Client: What is the target, and where does the binder sit on it?

Consultant: It is a PRC-barrel domain-containing protein from Actinocatenispora, possibly just one domain of it. The site is mostly loops, with some strand and helix. Every structure and binding effect here is a computational prediction, not a measurement.

Client: These are the sequences, each numbered sequentially, without an antibody numbering scheme.

Target: MTNSTSTNSTDPSQWLGQNVLLSGGDKIGKLVDIYYDAETDTAVFLCVKPRRFSSTQLLVPAGKVHSAPNGLTADWSDEDMKQAPITKPGVSLSADAEQRAFHHYGMSYTPPSTDNGRRLIRH

Starting nanobody: QVQLQESGGGLVQAGGSLRLSCAASGNTYGLYAMGWYRQAPGKEREFVAAILYSGNTNYADSVKGRFTISRDNAKNTVYLQMNSLKPEDTAVYYCASISEDYWGQGTQVTVSS

Predicted complex (target, then binder):
Amino acid sequence: MTNSTSTNSTDPSQWLGQNVLLSGGDKIGKLVDIYYDAETDTAVFLCVKPRRFSSTQLLVPAGKVHSAPNGLTADWSDEDMKQAPITKPGVSLSADAEQRAFHHYGMSYTPPSTDNGRRLIRH
Amino acid sequence: QVQLQESGGGLVQAGGSLRLSCAASGNTYGLYAMGWYRQAPGKEREFVAAILYSGNTNYADSVKGRFTISRDNAKNTVYLQMNSLKPEDTAVYYCASISEDYWGQGTQVTVSS
């Protein structure tokens, strides 16, 4: 009786606190938060905190991260890593910052119909 | 898979300035975030400064306002400009990835009074 719609839709909140690594084993940081789509409540970006950056979180598309035996593996290219969009703990992205993050990863951006004009929300 | 090579250490008088360089080569995946650390004799290694590929920075309180980390992404090189040096800054300075998976060999900085 498993939910058939959930086989490809993992709730990454169960991953909070885990190390995030590149496929070669190099550590990026820890998963510390998640931006969800405010209209569908699906995870869009994972917030990864690099060591030594108390106010910096890297945005990684949820679809680029997979569970692995030694933590989470991010399927980043060099360009993804070098230019990863950033956010701060507890902050909502501005509409411009949302668009830039989607654009950076080649993701389609549709302006939201939410009351505050934001497509992304933290829980 | 990443090699880090520091340079620019030496002996300098208190109040003086020194610029350290860290050249990176090899597989550069780990270079999105680089940092400087230091270790004085008999003390634990401590964080000094870090920089993301984007140029975003972070500093230890003890060096804030005196040290500046920067990077030249075309050269895969990270710098530490150290101004207003104090005898307390005497240490071996290490370049490392922020994951601490890759370390340079270290360069000695000695600040005389």

With that nanobody as the working design, what does Y32F do?

Consultant: It is predicted to bind far worse. In CDR1, Y32 lies against the target's I28, L58 and M81 and hydrogen bonds to the I28 backbone. With phenylalanine, the binder has no reliable placement. Only the hydroxyl is removed, so that polar group probably helps position the ring.

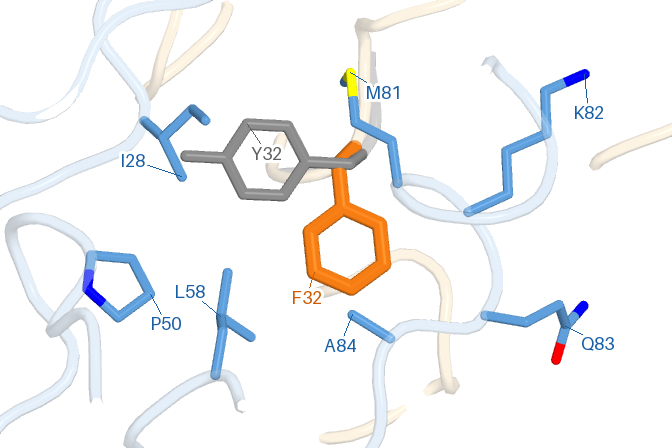
Y32F is overlaid on the earlier pose near the target's I28, L58 and M81, with the old side chain gray, the new one orange and target residues blue. Each close-up shows one of several predicted models, with close polar atoms joined by dashes; the discussion ignores those that don't recur across predictions.

Client: What about D101W?

Consultant: Predicted affinity decreases sharply. D101, in CDR3, hydrogen bonds to the backbone of the target's K27 but sits near the like charge of its D26. Tryptophan removes that repulsion, yet the model cannot settle on a complex. The lost bond or the added bulk may outweigh any relief.

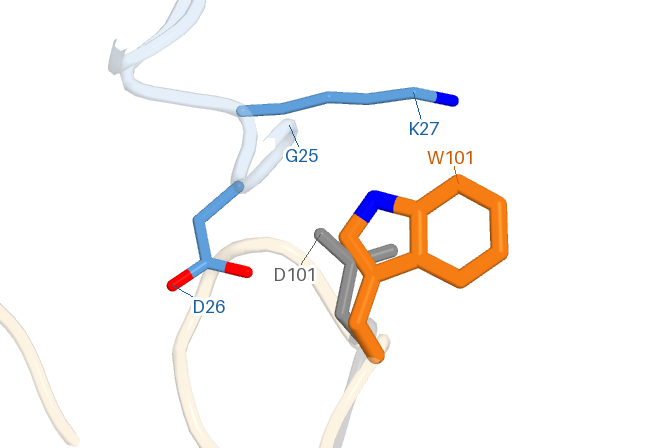
D101W is overlaid on the earlier pose beside the target's G25, D26 and K27.

Client: And S54W/I98W/D101R together?

Consultant: That design ranks far worse. The binder's S54, in CDR2, only grazes the target's I86, while I98, in CDR3, rests against the target's R51 and R52. Arginine at 101 could in principle pair with the target's D26, but no dependable arrangement emerges. All the new side chains are large, and none can be blamed individually.

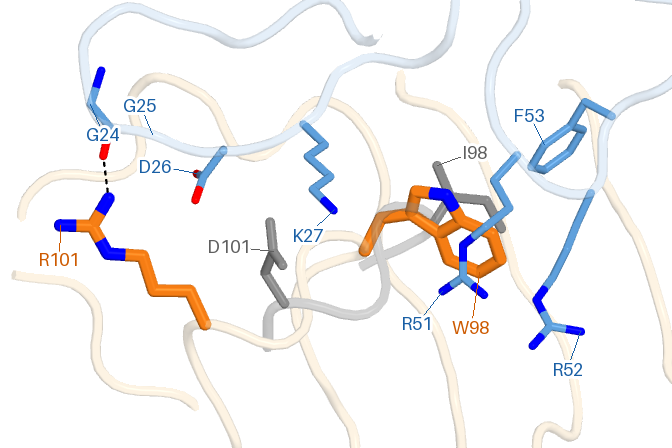
I98W and D101R are shown with the target's D26, K27, R51 and R52.

Client: How does S99R fare?

Consultant: It is predicted to bind far more weakly. S99 in CDR3 touches the target's K27, and with arginine the binder's position becomes uncertain. A long, positive side chain beside a lysine could bring both crowding and repulsion.

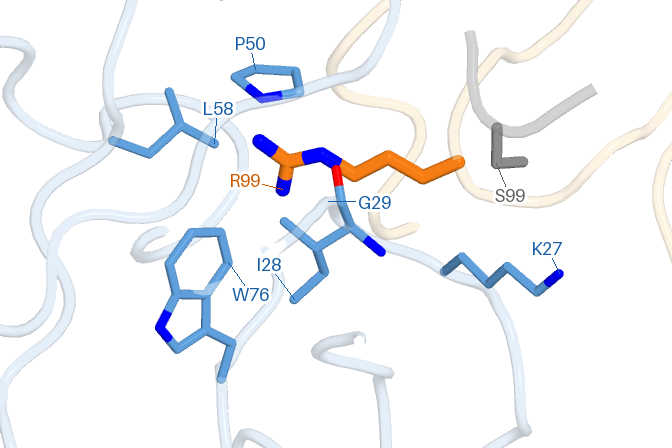
S99R is overlaid on the earlier pose near the target's K27, I28 and P50.

Client: What happens with G30D?

Consultant: The design ranks much worse, with no trustworthy binding geometry. G30 in CDR1 just brushes the target's D26 and M81. Aspartate may put negative charge too near D26, or the loop may need a backbone shape that glycine adopts more easily.

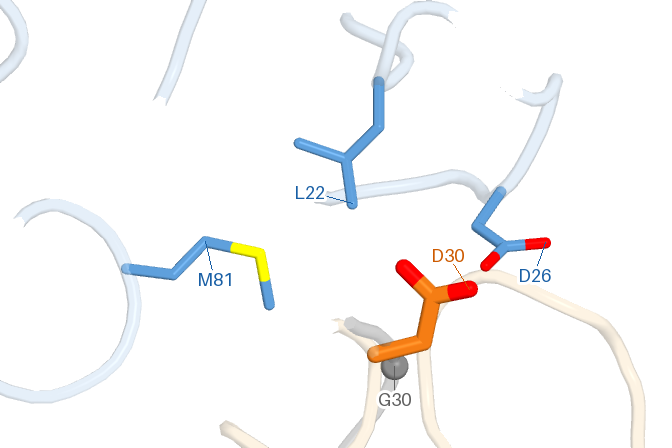
G30D is overlaid on the earlier pose by the target's L22, D26 and M81.

Client: What about S99G?

Consultant: Predicted affinity decreases greatly. Glycine removes the side chain that meets the target's K27, and no convincing complex forms in the model. Crowding cannot explain both this and arginine, so serine itself probably contributes, perhaps by steadying CDR3.

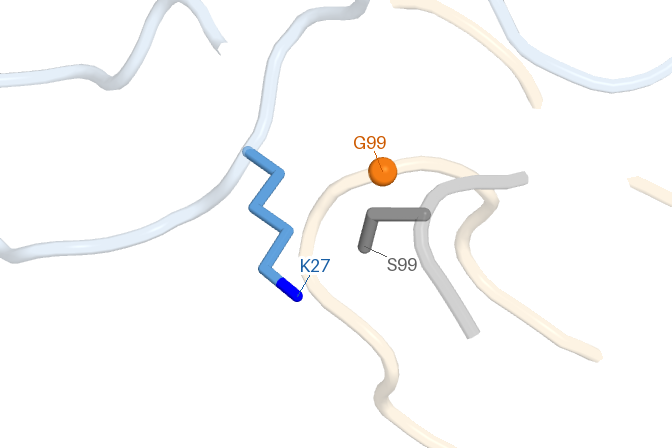
S99G is overlaid on the earlier pose next to the target's K27.

Client: And Y53Q/S54D/E100D?

Consultant: This is predicted to bind much worse, and its placement is unresolved. In CDR2, the binder loses the Y53 ring that lies against the target's K82 and Q83, and gains a charge at 54, near the target's I86. In CDR3, E100 forms salt bridges with the target's R51 and R52; aspartate keeps the charge but has less reach. Any of these could be responsible.

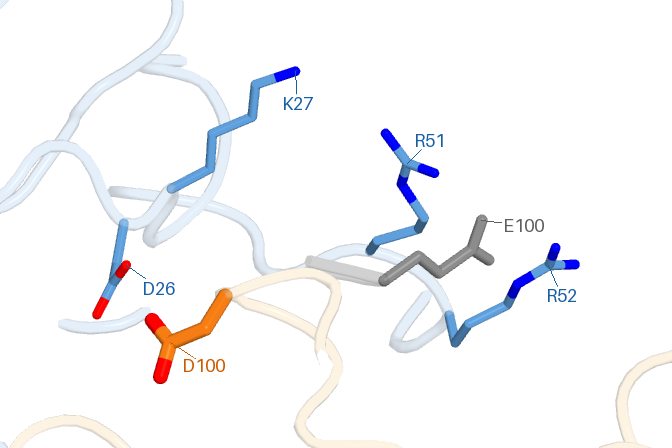
E100D is overlaid on the earlier pose near the target's R51 and R52.

Client: What does N58R do?

Consultant: It ranks far worse. N58 in CDR2 hydrogen bonds to the backbone of the target's R52 and leans on its F53. With arginine there is no clear binding mode. A long, positive side chain plausibly suits neither this close backbone contact nor a loop that already carries arginines.

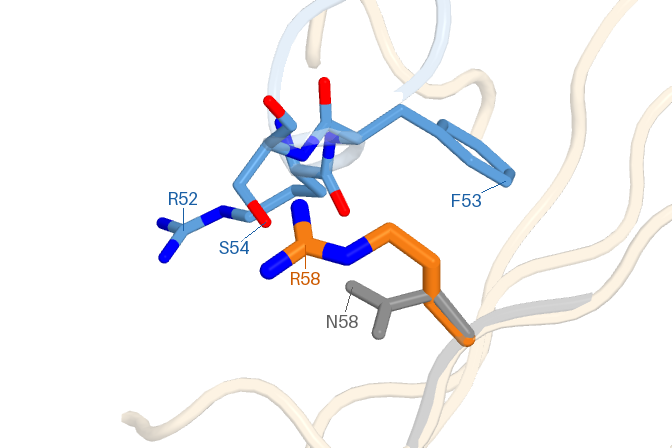
N58R is overlaid on the earlier pose beside the target's R52, F53 and S54.

Client: And L52R?

Consultant: The model predicts much weaker binding and cannot place the binder reliably. L52 in CDR2 nestles against the target's F53, as does the binder's A50. Arginine probably disrupts that nonpolar contact with its length and charge.

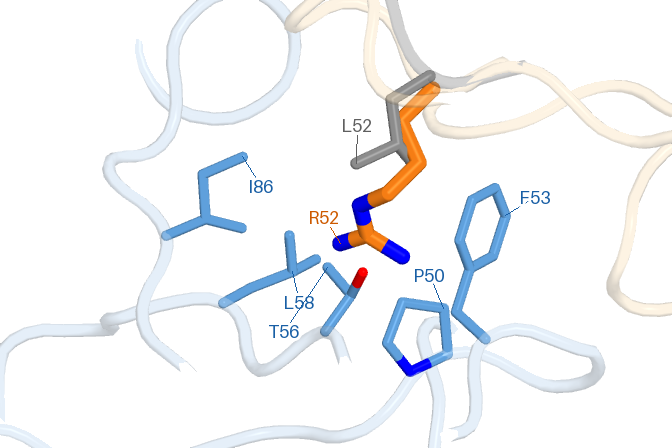
L52R is overlaid on the earlier pose near the target's P50, F53 and T56.

Client: How does Y29F fare?

Consultant: It is predicted to bind better and becomes the working design. This CDR1 ring touches the target's L22, D78 and M81 both before and after, so the contacts alone do not explain the gain. The tyrosine makes no hydrogen bond to the target in the starting pose, and shedding its hydroxyl may make the ring easier to bury. The same substitution at 32 has the opposite effect, so the surroundings matter.

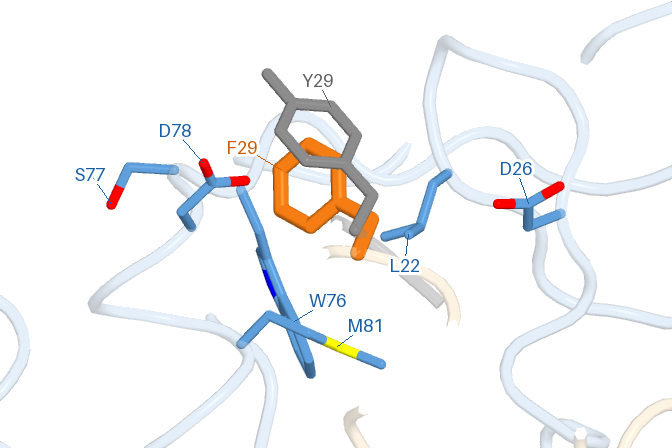
Y29F is shown with the target's L22, D78 and M81.

Client: What about L52I?

Consultant: Predicted affinity decreases. In the working design, L52 reaches the target's P50 and F53, whereas isoleucine keeps only F53. Isoleucine branches closer to the backbone, which suggests that shape matters here as well as hydrophobicity.

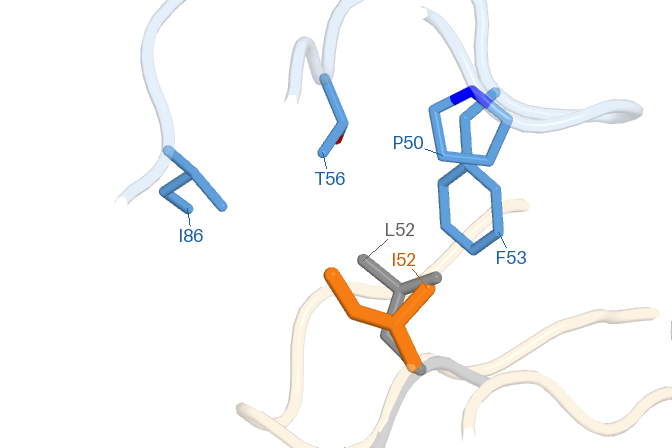
L52I is shown beside the target's P50 and F53.

Client: And A50Q/S54Y/D101Y?

Consultant: It ranks far worse than the working design, with no credible pose. The binder's A50, at the start of CDR2, sits against the target's F53, where glutamine may not fit. Its S54 only skims the target's K82 and I86, and its D101 now only skims K27. All these edits add bulk, but their effects cannot be separated.

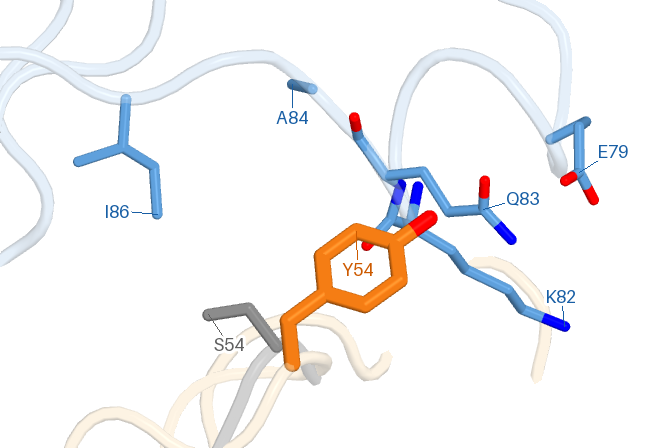
S54Y is overlaid on the earlier pose near the target's K82, Q83 and I86.

Client: What does F29V/L52F/N56V give?

Consultant: A design predicted to bind far more weakly, whose orientation is left in doubt. Valine at 29 removes the ring that meets the target's L22, D78 and M81. Phenylalanine enlarges position 52 beside the target's P50 and F53, and valine replaces the polar N56 in CDR2, which lightly touches the target's F53 and I86. Losing the ring is a plausible cause, but it is not tested alone.

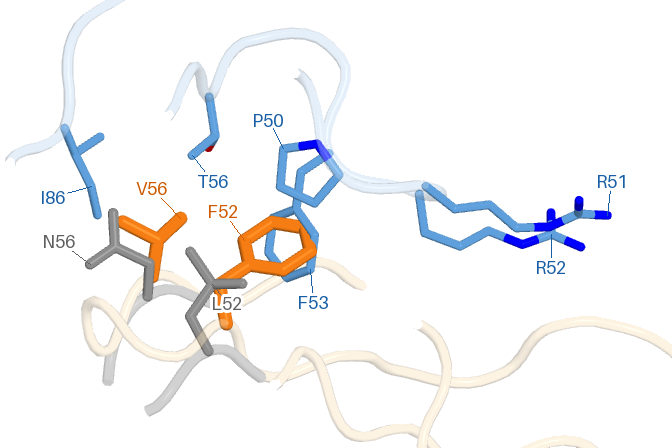
L52F and N56V are overlaid on the earlier pose near the target's P50, F53, T56 and I86.

Client: How about Y53W/T57A/N58D?

Consultant: This is predicted to bind more tightly, and it becomes the working design, with F29 retained. The binder's W53 lies against the target's K82, as the tyrosine did, and position 57 still only grazes the target's F53. D58 keeps the F53 contact but trades the hydrogen bond to the target's R52 backbone for bonds to the backbone and side chain of the target's S54.

Elsewhere, the binder's N56 gains a hydrogen bond to the target's T56 and contact with I86, while the binder's Y102 loses its bond to the target's D26. Carboxylates accept hydrogen bonds well, so the new CDR2 network is a plausible explanation, though no single edit can take the credit.

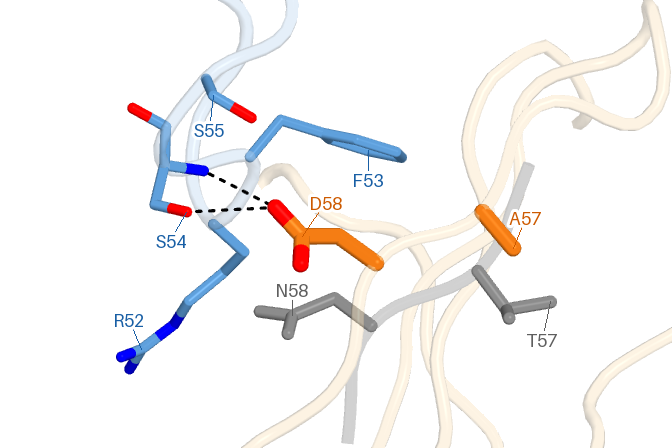
N58D and T57A are shown with the target's R52, F53, S54 and S55.

Client: What about F29Y/L52F/N56H?

Consultant: It ranks worse, and the pose shifts. Y29 keeps the ring's current contacts with the target's L22, D26, K27, I28 and M81 and adds hydrogen bonds to the K27 and I28 backbone. However, F52 moves from the target's F53 to its T56 and L58, and H56 stays by I86 but loses the bond to T56.

The binder's D58 also loses the target's F53 and the S54 backbone. In the framework, Y37 replaces F47 against the target's R52, while the binder's Y32 picks up K82. The new contacts seem not to compensate for the loosened hold around F53.

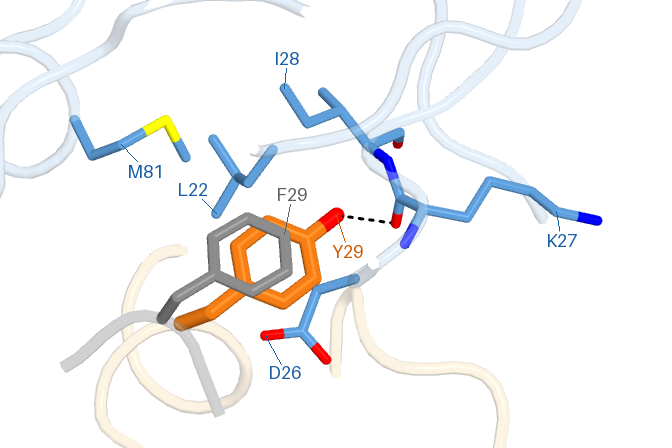
F29Y is shown with the target's L22, D26, K27, I28 and M81.

Client: And W53P?

Consultant: Predicted affinity decreases steeply. Where tryptophan lies against the target's K82, proline scarcely reaches M81 and K82. Other contacts go too: the binder's F29 with the target's M81, N56 with I86, and D58 with the S54 backbone. Proline removes a broad ring and constrains the backbone, which may explain why the damage spreads.

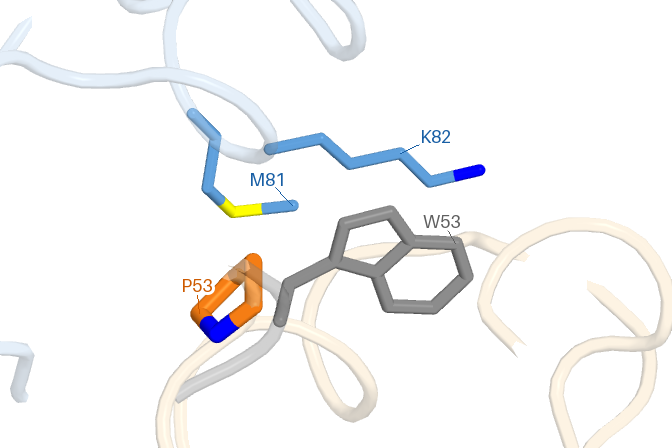
W53P is shown beside the target's M81 and K82.

Client: How does T28K/N56I/E100Y fare?

Consultant: It is predicted to bind worse. The binder's T28, in CDR1, rests on the target's D78 and K82, whereas lysine only brushes D78. I56 keeps the target's I86 but cannot make the side-chain hydrogen bond to T56. Y100 hydrogen bonds to the target's R51 and R52 and lies along R51, but the salt bridges are gone. The binder's G30 gains a backbone bond to the target's D26. Lost charge pairing may contribute, though each edit gives something up.

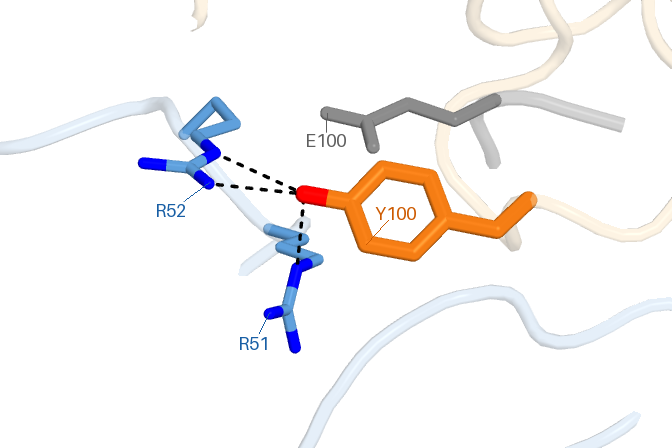
E100Y is shown with the target's R51 and R52.

Client: What does I51L do?

Consultant: The design ranks far worse. Either side chain at this CDR2 position makes only glancing contact with the target's F53, so the contacts do not explain the result. Position 51 usually points into a nanobody's core, and a different shape there might disturb the loop.

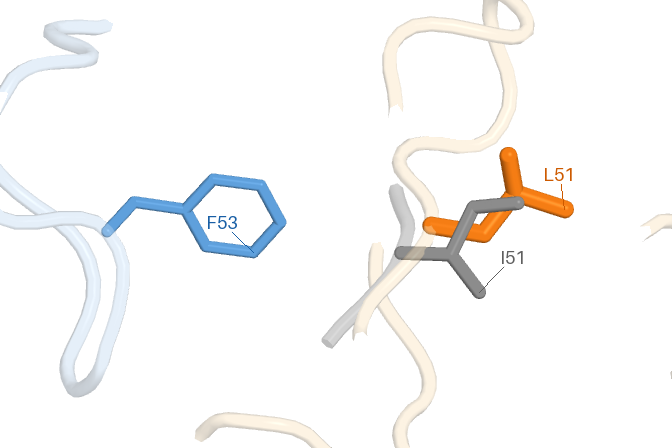
I51L is shown near the target's F53.

Client: And D58Y?

Consultant: It is predicted to bind much more weakly, with no well-defined complex. The edit removes the carboxylate that hydrogen bonds to the target's S54, beside its F53. Tyrosine and arginine both do poorly here, which suggests a need for a short, polar side chain.

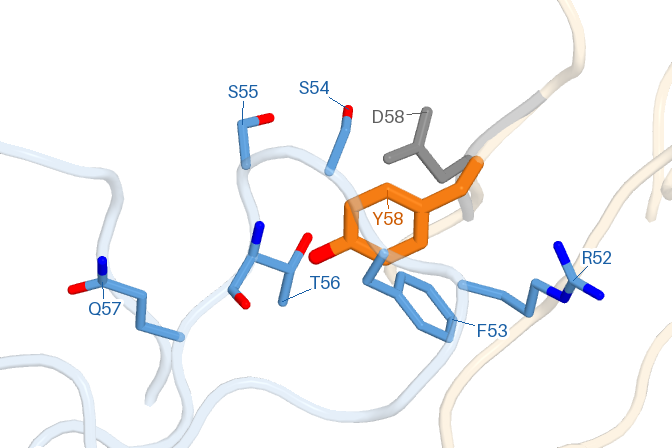
D58Y is overlaid on the earlier pose near the target's R52, F53, S54 and S55.

Client: Which design is best overall?

Consultant: The one carrying Y29F/Y53W/T57A/N58D. It is predicted to bind far better than the starting nanobody, although the modelled interface is only moderately certain.

Final nanobody: QVQLQESGGGLVQAGGSLRLSCAASGNTFGLYAMGWYRQAPGKEREFVAAILWSGNADYADSVKGRFTISRDNAKNTVYLQMNSLKPEDTAVYYCASISEDYWGQGTQVTVSS

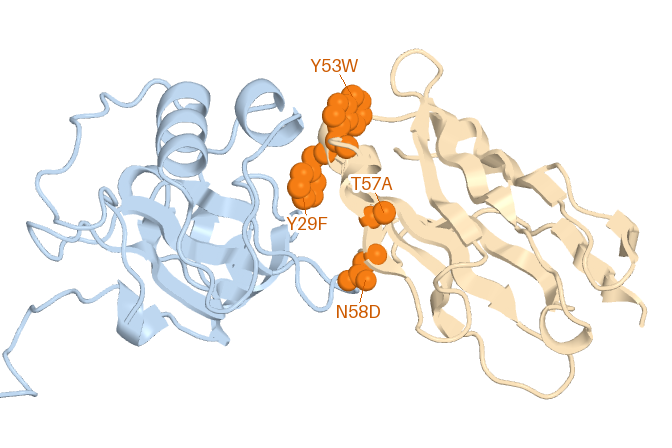
The whole final complex is shown with the target pale blue, the binder pale orange and the side chains that differ from the start as orange spheres.

Client: So what does this target want from a binder?

Consultant: In CDR1, the predictions favor phenylalanine at 29, against the target's L22 and M81, and glycine at 30. They favor tyrosine at 32, which ends up against the target's L58, W76 and M81. Its initial backbone hydrogen bond is absent from the final model, so the hydroxyl's role remains uncertain.

In CDR2, they favor A50 and L52 around the target's F53, isoleucine at 51, and an aromatic ring at 53 against the target's K82. Short, polar side chains suit 56 and 58, bonding to the target's T56 and S54. The support for W53, A57 and D58 comes only as a set.

The target's R51 and R52 are met by the binder's I98 and E100, with framework F47 also against R52. The predictions favor keeping that mix of nonpolar contact and negative charge, although 98 and 100 are only edited in combinations and 47 not at all. They also favor serine at 99.

They argue against arginine at 52, 58 or 99, aspartate at 30, proline at 53, and bulky rings at 58 or 101. Even conservative swaps at 32, 51 and 52 lower predicted affinity, so side-chain shape and polarity both need to match this site closely.